User: The target is a DUF192 domain-containing protein from Sphingomonas, with this sequence: MRAFFAAALLTLAAPPFAVSAEPMGRAQSLASQPLAIRSGGTVHRFHVEVARTAQEQTTGLMFRRALAGDRGMIFPMQPPRFASFWMKNTLIPLDLLFLRDGGTISSIAPMATPLSLAPIDSIEPVVAVLELKGGEAARRGIKPGDVVTWQASPLRERPDKG

The starting design is a 66-residue minibinder: MKKKKYEFTLPSGKKYSFEIEPDEDDPDMARVISFTENGSSEMLMPPEEAEKFLERVKKKALKLDE

Here is the predicted structure of the unmutated complex.
């Protein structure tokens, strides 16, 4: 019994054994905004949740059972940096799109494997990472070099103190 | 684990600075903090992966420096 208790924690950033902690955590729900990807002569429109804080970015799309093909999550980074992501506690396959300054797609990691702890890295410093339903980039013909536009974050984001 | 600094300078003179430290809330995780002249950012990963990640960053940064 106690061994499962310790393993089940998988240490999702530390429940201090607060009585309200869930064993595996729960999916988060974050504010969404419109996002567009221009690929050739086609504009693909999405509504993406924005993960801004370290805690929001660490949780990401963990525990989601489904993600619609026009939904996703964007992870803004300021200042730009090399990014490393994983699929820990992520139950569905995702496409990870790494965005360089200006919103141009630098690289795509398609169909990331659910639950994998293998790191998925950017090839250069990025201003954001965009996660979409796995296979969506290929289905839409979205490729490196395509341009993503969204409401850019740090200068327009109001600090949410509460 | 103990706080660790990881720094390197590219042939161009561009500098990278990182810190690896234990996460306050999860002792099995490390915080990797990237410092630039314009601020810092952080991410969480297992401690063993933190050093491997920074070695990969160094390789990529060297390729881009050309």
């Amino acid at each position: 019994m106690r061994a499962f208790f310790a393993a089940a924690l998988l240490t999702l950033a530390a429940p201090p054994f607060a009585v309200s902690a869930e064993p595996m955590g729960r999916a988060q729900s974050l504010a969404s905004q419109p996002l567009a990807i221009r690929s050739g002569g086609t504009v693909h429109r999405f509504h993406v949740e924005v993960a801004r804080t370290a805690q929001e970015q660490t949780t990401g799309l963990m525990f989601r059972r489904a993600l619609a093909g026009d939904r996703g999550m964007i992870f803004p980074m300021q200042p730009p940096r090399f990014a490393s992501f994983w699929m820990k506690n992520t139950l569905i396959p995702l496409d990870l799109l790494f965005l360089r300054d200006g919103g141009t797609i630098s690289s795509i990691a398609p169909m990331a494997t659910p639950l994998s702890l293998a790191p998925i890295d950017s090839i250069e410093p990025v201003v954001a990472v965009l996660e979409l339903k796995g296979g969506e980039a290929a289905r839409r013909g979205i490729k490196p070099g395509d341009v993503v536009t969204w409401q850019a974050s740090p200068l327009r984001e109001r600090p949410d103190k509460g | 684990m103990k706080k660790k600094k990881y720094e390197f300078t590219l042939p161009s003179g561009k500098k990278y600075s990182f810190e690896i430290e234990p996460d306050e809330d999860d002792p099995d995780m490390a915080r990797v903090i990237s410092f630039t002249e314009n601020g810092s950012s952080e991410m969480l990963m297992p401690p063993e992966e933190a050093e491997k990640f920074l070695e990969r960053v160094k390789k990529k940064a060297l390729k881009l420096d050309e």

Where does it sit on the target?

Expert: Mainly on loops. Target F82 is surrounded by binder Y16 and the binder's helix residues F53, V57, K60, A61 and L64. Binder R56 and K60 form salt bridges with target D121, while the binder's fourth strand runs past target R81. All structures and changes in binding described here are computed predictions, not measurements. Each mutant is compared with the template, the best design so far.

User: What about T36V, G39F and R56N? Strand residues T36 and G39 graze target P79, and R56 meets target P119 and D121.

Expert: This mutant comes out far behind in the prediction, with no reliable placement on the target. Losing the R56 salt bridge may contribute, but the three effects cannot be separated.

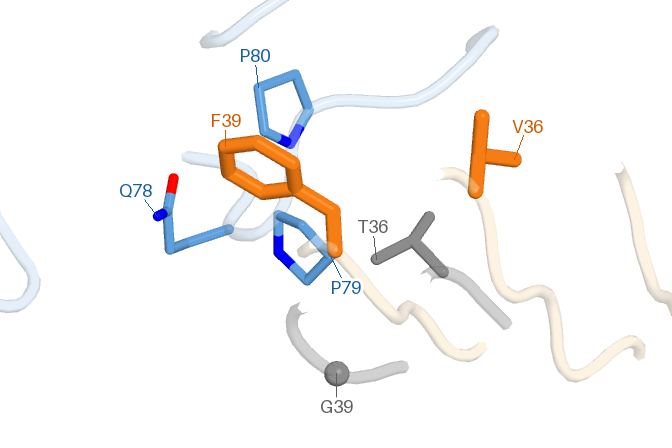
T36V and G39F overlaid on the template's pose near target Q78, P79 and P80, with old side chains gray, new ones orange and target residues blue. Here and below, any dashes link polar atoms that lie close in one sampled model; the description keeps to bonds found in a majority of the models.

User: And D23E, S41T and L44F? Loop residue D23 has no lasting contact. On the fourth strand, S41 hydrogen-bonds to target R81 and L44 brushes target T58.

Expert: Together they are expected to hurt badly, and the binder's position becomes uncertain. Threonine's extra methyl or the larger phenylalanine might disturb how the strand lies.

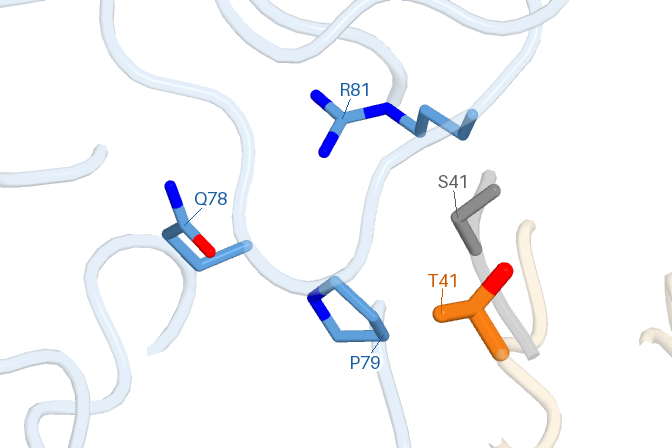
S41T beside target Q78, P79 and R81.

User: What does S41D do alone, replacing the serine that bonds to target R81?

Expert: It makes binding less likely, by the model. Aspartate could in principle pair with arginine, but no dependable complex emerges, so contacts cannot explain the loss.

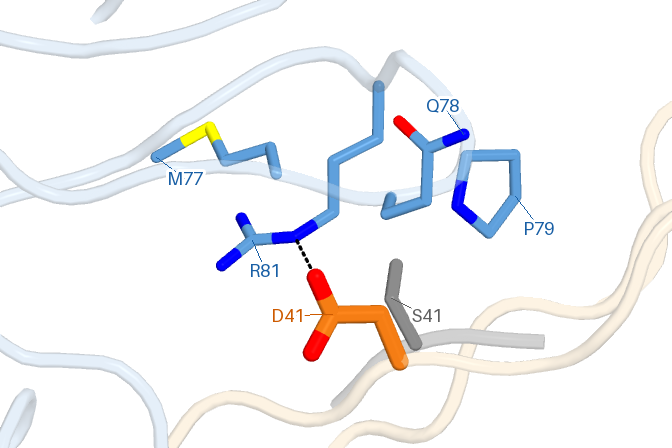
S41D with target M77, Q78, P79 and R81.

User: Suppose S41D comes with D23F and T36A. D23 has no steady partner, T36 skims target P79, and S41 bonds to target R81.

Expert: That combination comes out far ahead in the prediction and becomes the template. D41 forms a salt bridge with target R81 and rests against target Q78. A36 settles on target P79, F23 grazes target Q55, and binder S34 gains contact with target R81. Since S41D alone falls behind, the gain needs at least one of its companions. Perhaps the smaller alanine lets the strands approach closely enough for the charges to pair.

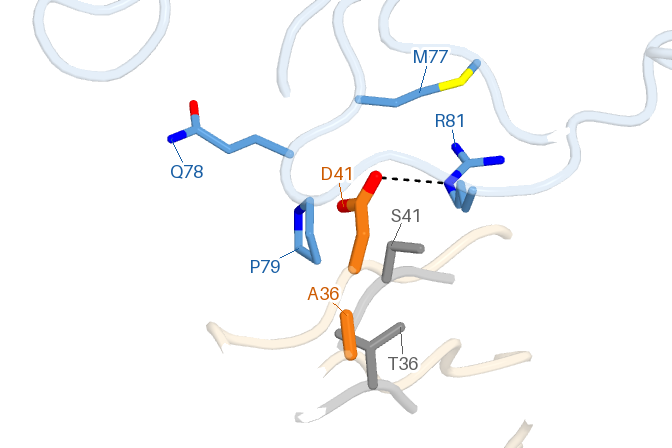
S41D and T36A among target M77, Q78, P79 and R81.

User: How does P46F fare? That loop proline lies against target W86.

Expert: It is expected to hurt greatly, and no clear binding arrangement appears. Proline's compact ring may suit the tryptophan, or its rigidity may shape the binder's loop in a way phenylalanine cannot.

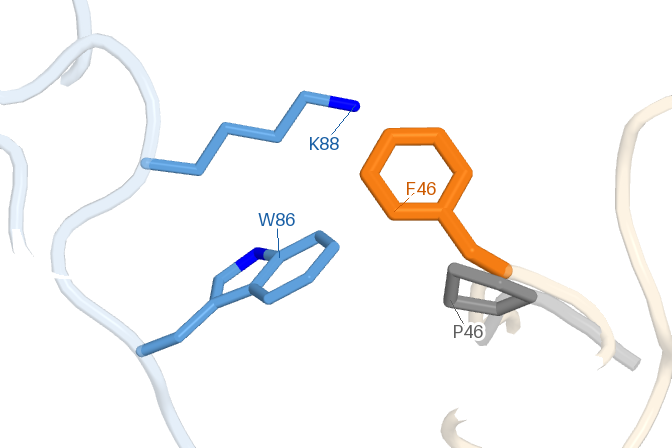
P46F superimposed on the template's pose, near target W86 and K88.

User: What about E42D? This fourth-strand glutamate leans on A54, in a target helix.

Expert: The mutant comes out ahead in the prediction and is the new template. D42 only lightly touches target A54 and R81, so its own contacts do not explain the gain. A shorter side chain with the same charge may be easier to accommodate beside that helix.

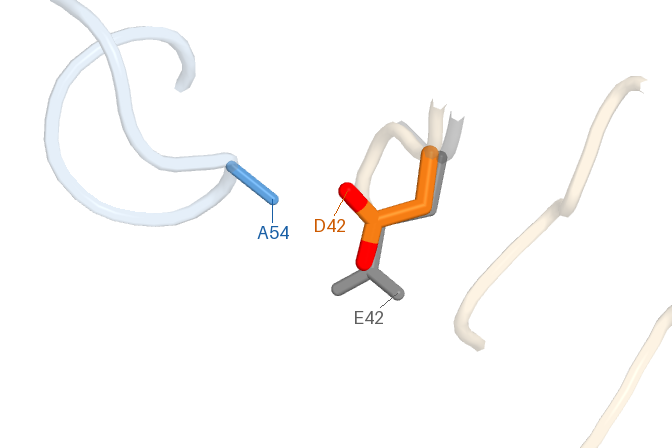
E42D next to target A54.

User: Take F53L, A61L and L64F in the helix. All three original residues contact target F82, with F53 also on target S84 and L64 on target E124.

Expert: Binding is much less likely, by the model, which cannot place this mutant with confidence. The replacements are all hydrophobic, suggesting that the pocket around target F82 depends on shape as well as greasiness.

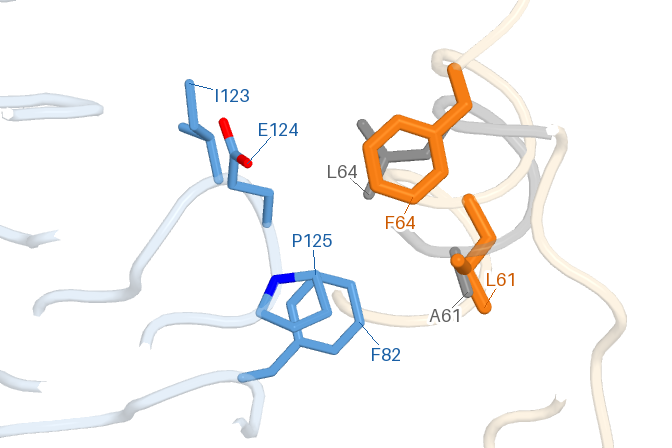
L64F and A61L around target F82, I123, E124 and P125.

User: And S40T, where the fourth-strand serine just reaches target Q78 and P79?

Expert: It falls far behind in the prediction. T40 keeps those faint contacts, but binder D41 loses target M77 and binder L44 loses target Q55. Binder K60 trades packing against target S122 for a hydrogen bond to its backbone. The branched threonine may shift the strand and loosen its neighbours.

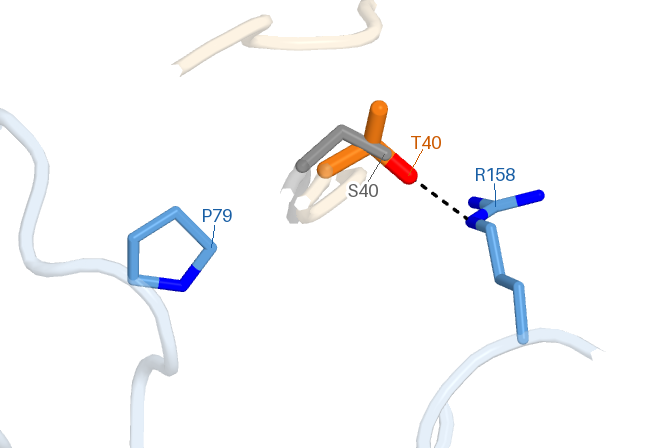
S40T with target P79 and R158.

User: What happens with P46L, F53N and R56N? P46 touches target W86, F53 meets target F82 and S84, and R56 engages target S84, P119 and D121.

Expert: These are expected to hurt severely, leaving no trustworthy pose. The asparagines remove an aromatic surface and a positive charge from the helix, both plausible costs, though the loop mutation may also matter.

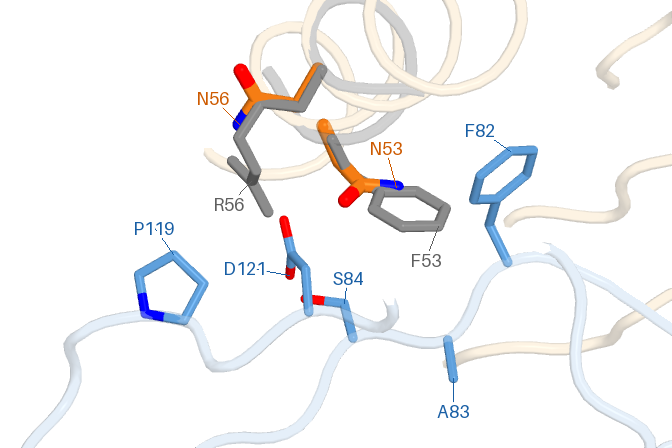
R56N and F53N laid over the template's pose, by target F82, S84, P119 and D121.

User: How about S34A, D41S and L44Y in the strands? S34 contacts target R81, D41 meets target M77, Q78 and R81, and L44 covers target A54 and Q55.

Expert: By the model, this mutant is far less likely to bind, and its placement is unresolved. Serine cannot keep the salt bridge to target R81, which may be part of the reason.

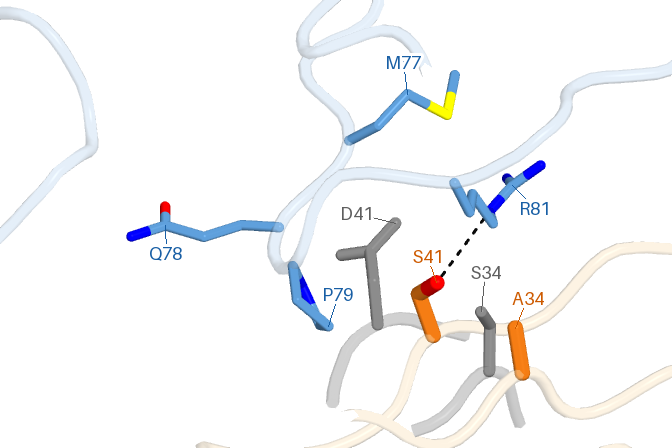
D41S and S34A near target M77, Q78, P79 and R81.

User: Consider A36K, F53L and K60E. A36 sits on target P79, F53 on target F82 and S84, and K60 lies along target F82, S122 and I123 while pairing with D121.

Expert: The prediction puts it far behind, without a settled complex. Glutamate would probably repel target D121, and lysine may be too long for the space beside target P79.

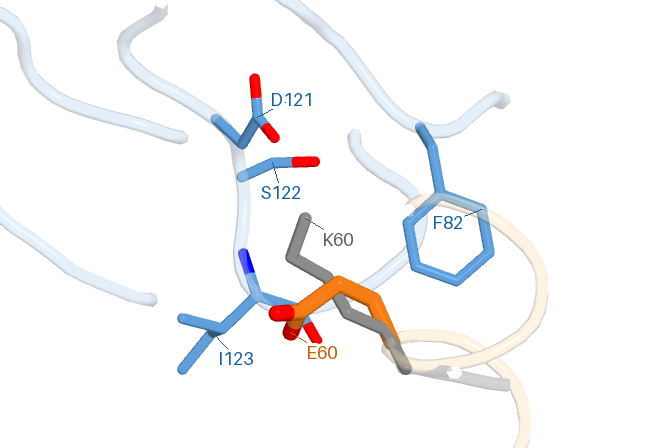
K60E mapped onto the template's pose, with target F82, D121, S122 and I123.

User: What of D41Q alone? The aspartate touches target M77 and Q78 and pairs with target R81.

Expert: It is expected to hurt a great deal. Q41 still contacts target M77 and Q78 and adds hydrogen bonds to the backbone of target P76 and Q78. However, the salt bridge disappears, and binder K60 stops resting on target S122. Neutral hydrogen bonds apparently cannot replace the charge pair.

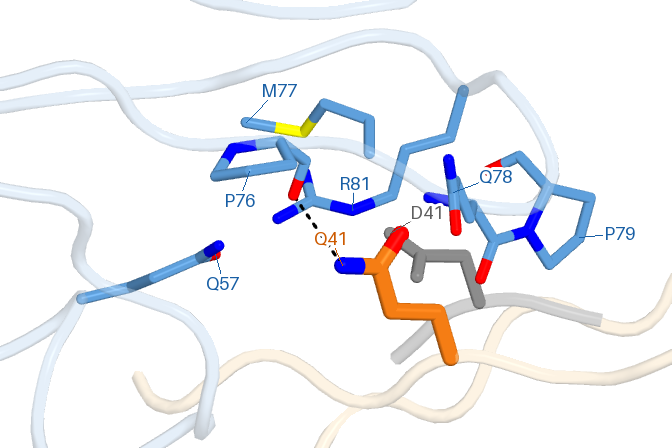
D41Q amid target P76, M77, Q78 and R81.

User: And D41F, swapping that same partner of target R81 for an aromatic ring?

Expert: This mutant is much less likely to bind, by the model, and has no convincing position. Together with the glutamine result, that suggests this template needs a small, negatively charged side chain here.

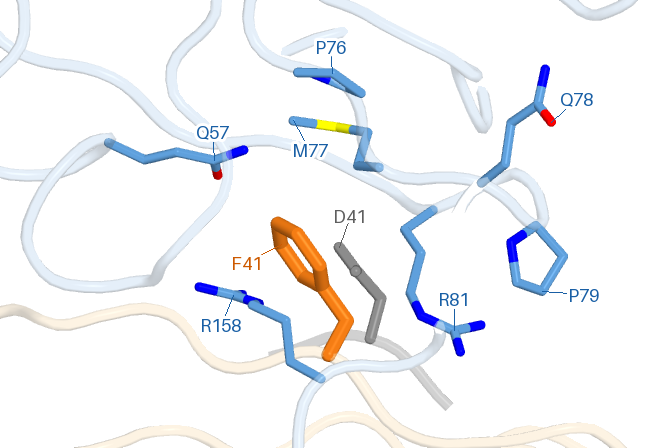
D41F amid target M77, Q78, P79 and R81.

User: What do S40N, D42E and V57I do? S40 brushes target Q78 and P79, D42 grazes target A54 and R81, and V57 presses on target F82.

Expert: They leave the design far behind in the prediction, with no interface reliable enough to read. Restoring E42 undoes an earlier gain, and the other two replacements add bulk that may not fit.

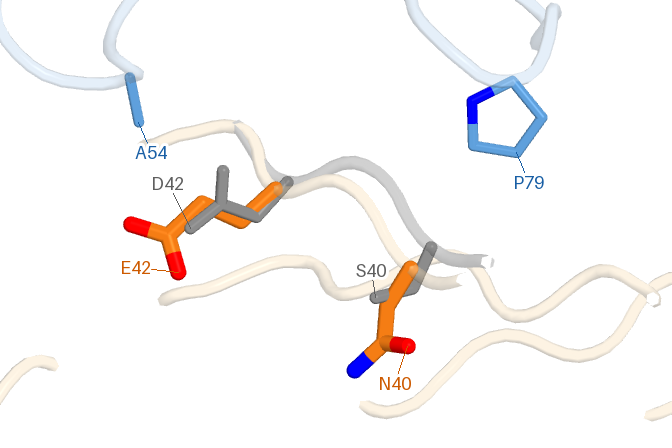
S40N and D42E overlaid on the template's pose, beside target A54 and P79.

User: How about F23D, L44N and F53Y? F23 now rests on target Q55, L44 on target A54 and Q55, and F53 on target F82 and S84.

Expert: The set is expected to hurt heavily. D23 has no stable contact, and N44 only skims target T58. Y53 keeps target S84 but hydrogen-bonds to the backbone of target F82 instead of packing against that residue. Binder D41 loses target M77, binder M29 gains target W86, and binder K60 switches to a backbone hydrogen bond with target S122. The new polar bonds seem a poor exchange for the lost packing.

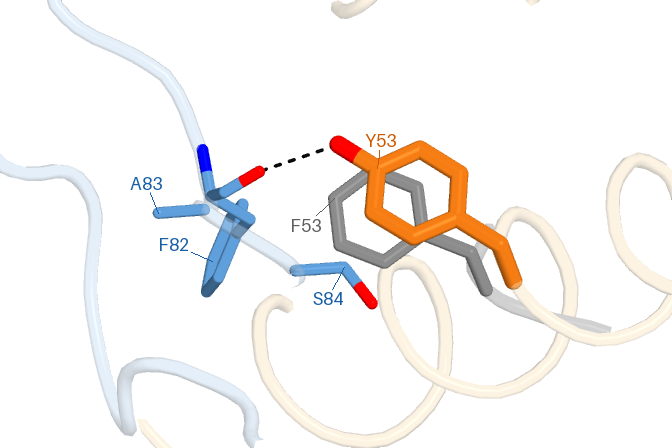
F53Y beside target F82, A83 and S84.

User: And M43Y, R56E and A61L? Strand residue M43 lies against target R81, R56 meets target S84, P119 and D121, and A61 touches target F82.

Expert: Binding becomes far less likely, by the model, and the arrangement is uncertain. E56 would face the like charge of target D121, while tyrosine and leucine could crowd their sites.

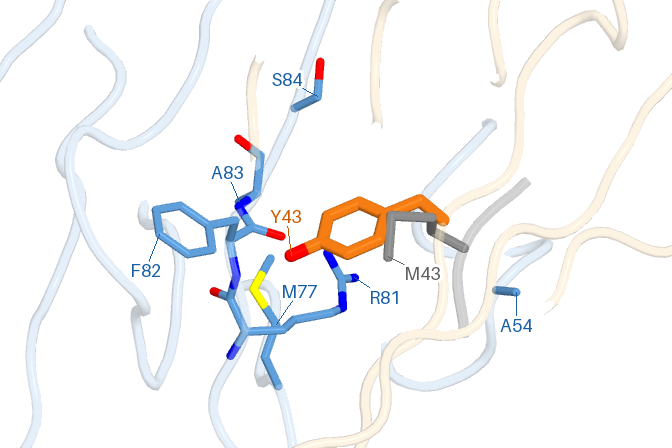
M43Y superimposed on the template's pose, near target M77, R81 and F82.

User: What about D41Q, F53L and V57L? D41 pairs with target R81, while F53 and V57 flank target F82.

Expert: This mutant comes out far behind in the prediction and cannot be reliably positioned. D41Q is very costly alone, so the result says little about either leucine.

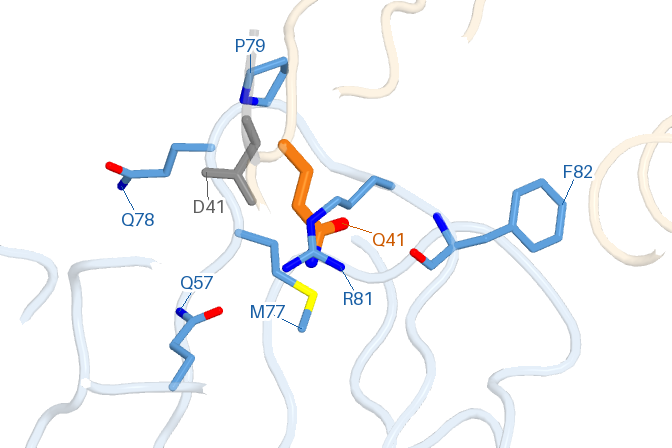
D41Q laid over the template's pose, with target M77, Q78, R81 and F82.

User: Which design is best overall?

Expert: The one carrying D23F, T36A, S41D and E42D. It comes out far ahead of the start in the prediction, with a confidently modelled interface.

Its sequence is: MKKKKYEFTLPSGKKYSFEIEPFEDDPDMARVISFAENGSDDMLMPPEEAEKFLERVKKKALKLDE

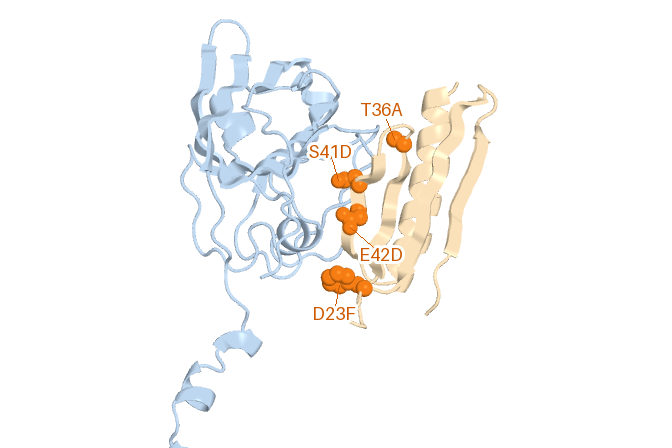
The whole final complex, with the target pale blue, the binder pale orange and side chains that differ from the start as orange spheres.

User: So what does this target want from a binder?

Expert: The predictions favor a fitted hydrophobic pocket for target F82, built from binder Y16, F53, V57, A61, L64 and the aliphatic part of K60. They also favor complementary charges nearby: binder R56 and K60 for target D121, and binder D41 for target R81, which S34 and M43 also contact. That aspartate is favored in the company of small A36, on target P79, and aromatic F23, on target Q55. Binder L44 adds nonpolar contact with target A54 and Q55, binder P46 suits target W86, and the shorter acid is preferred at binder position 42.

Single mutations argue against threonine at binder position 40, glutamine or phenylalanine at 41, and phenylalanine at 46. The predictions also disfavor reshaping the pocket, placing acids opposite target D121, and making binder positions 23 and 44 polar, though those lessons come from combined mutations and are less certain.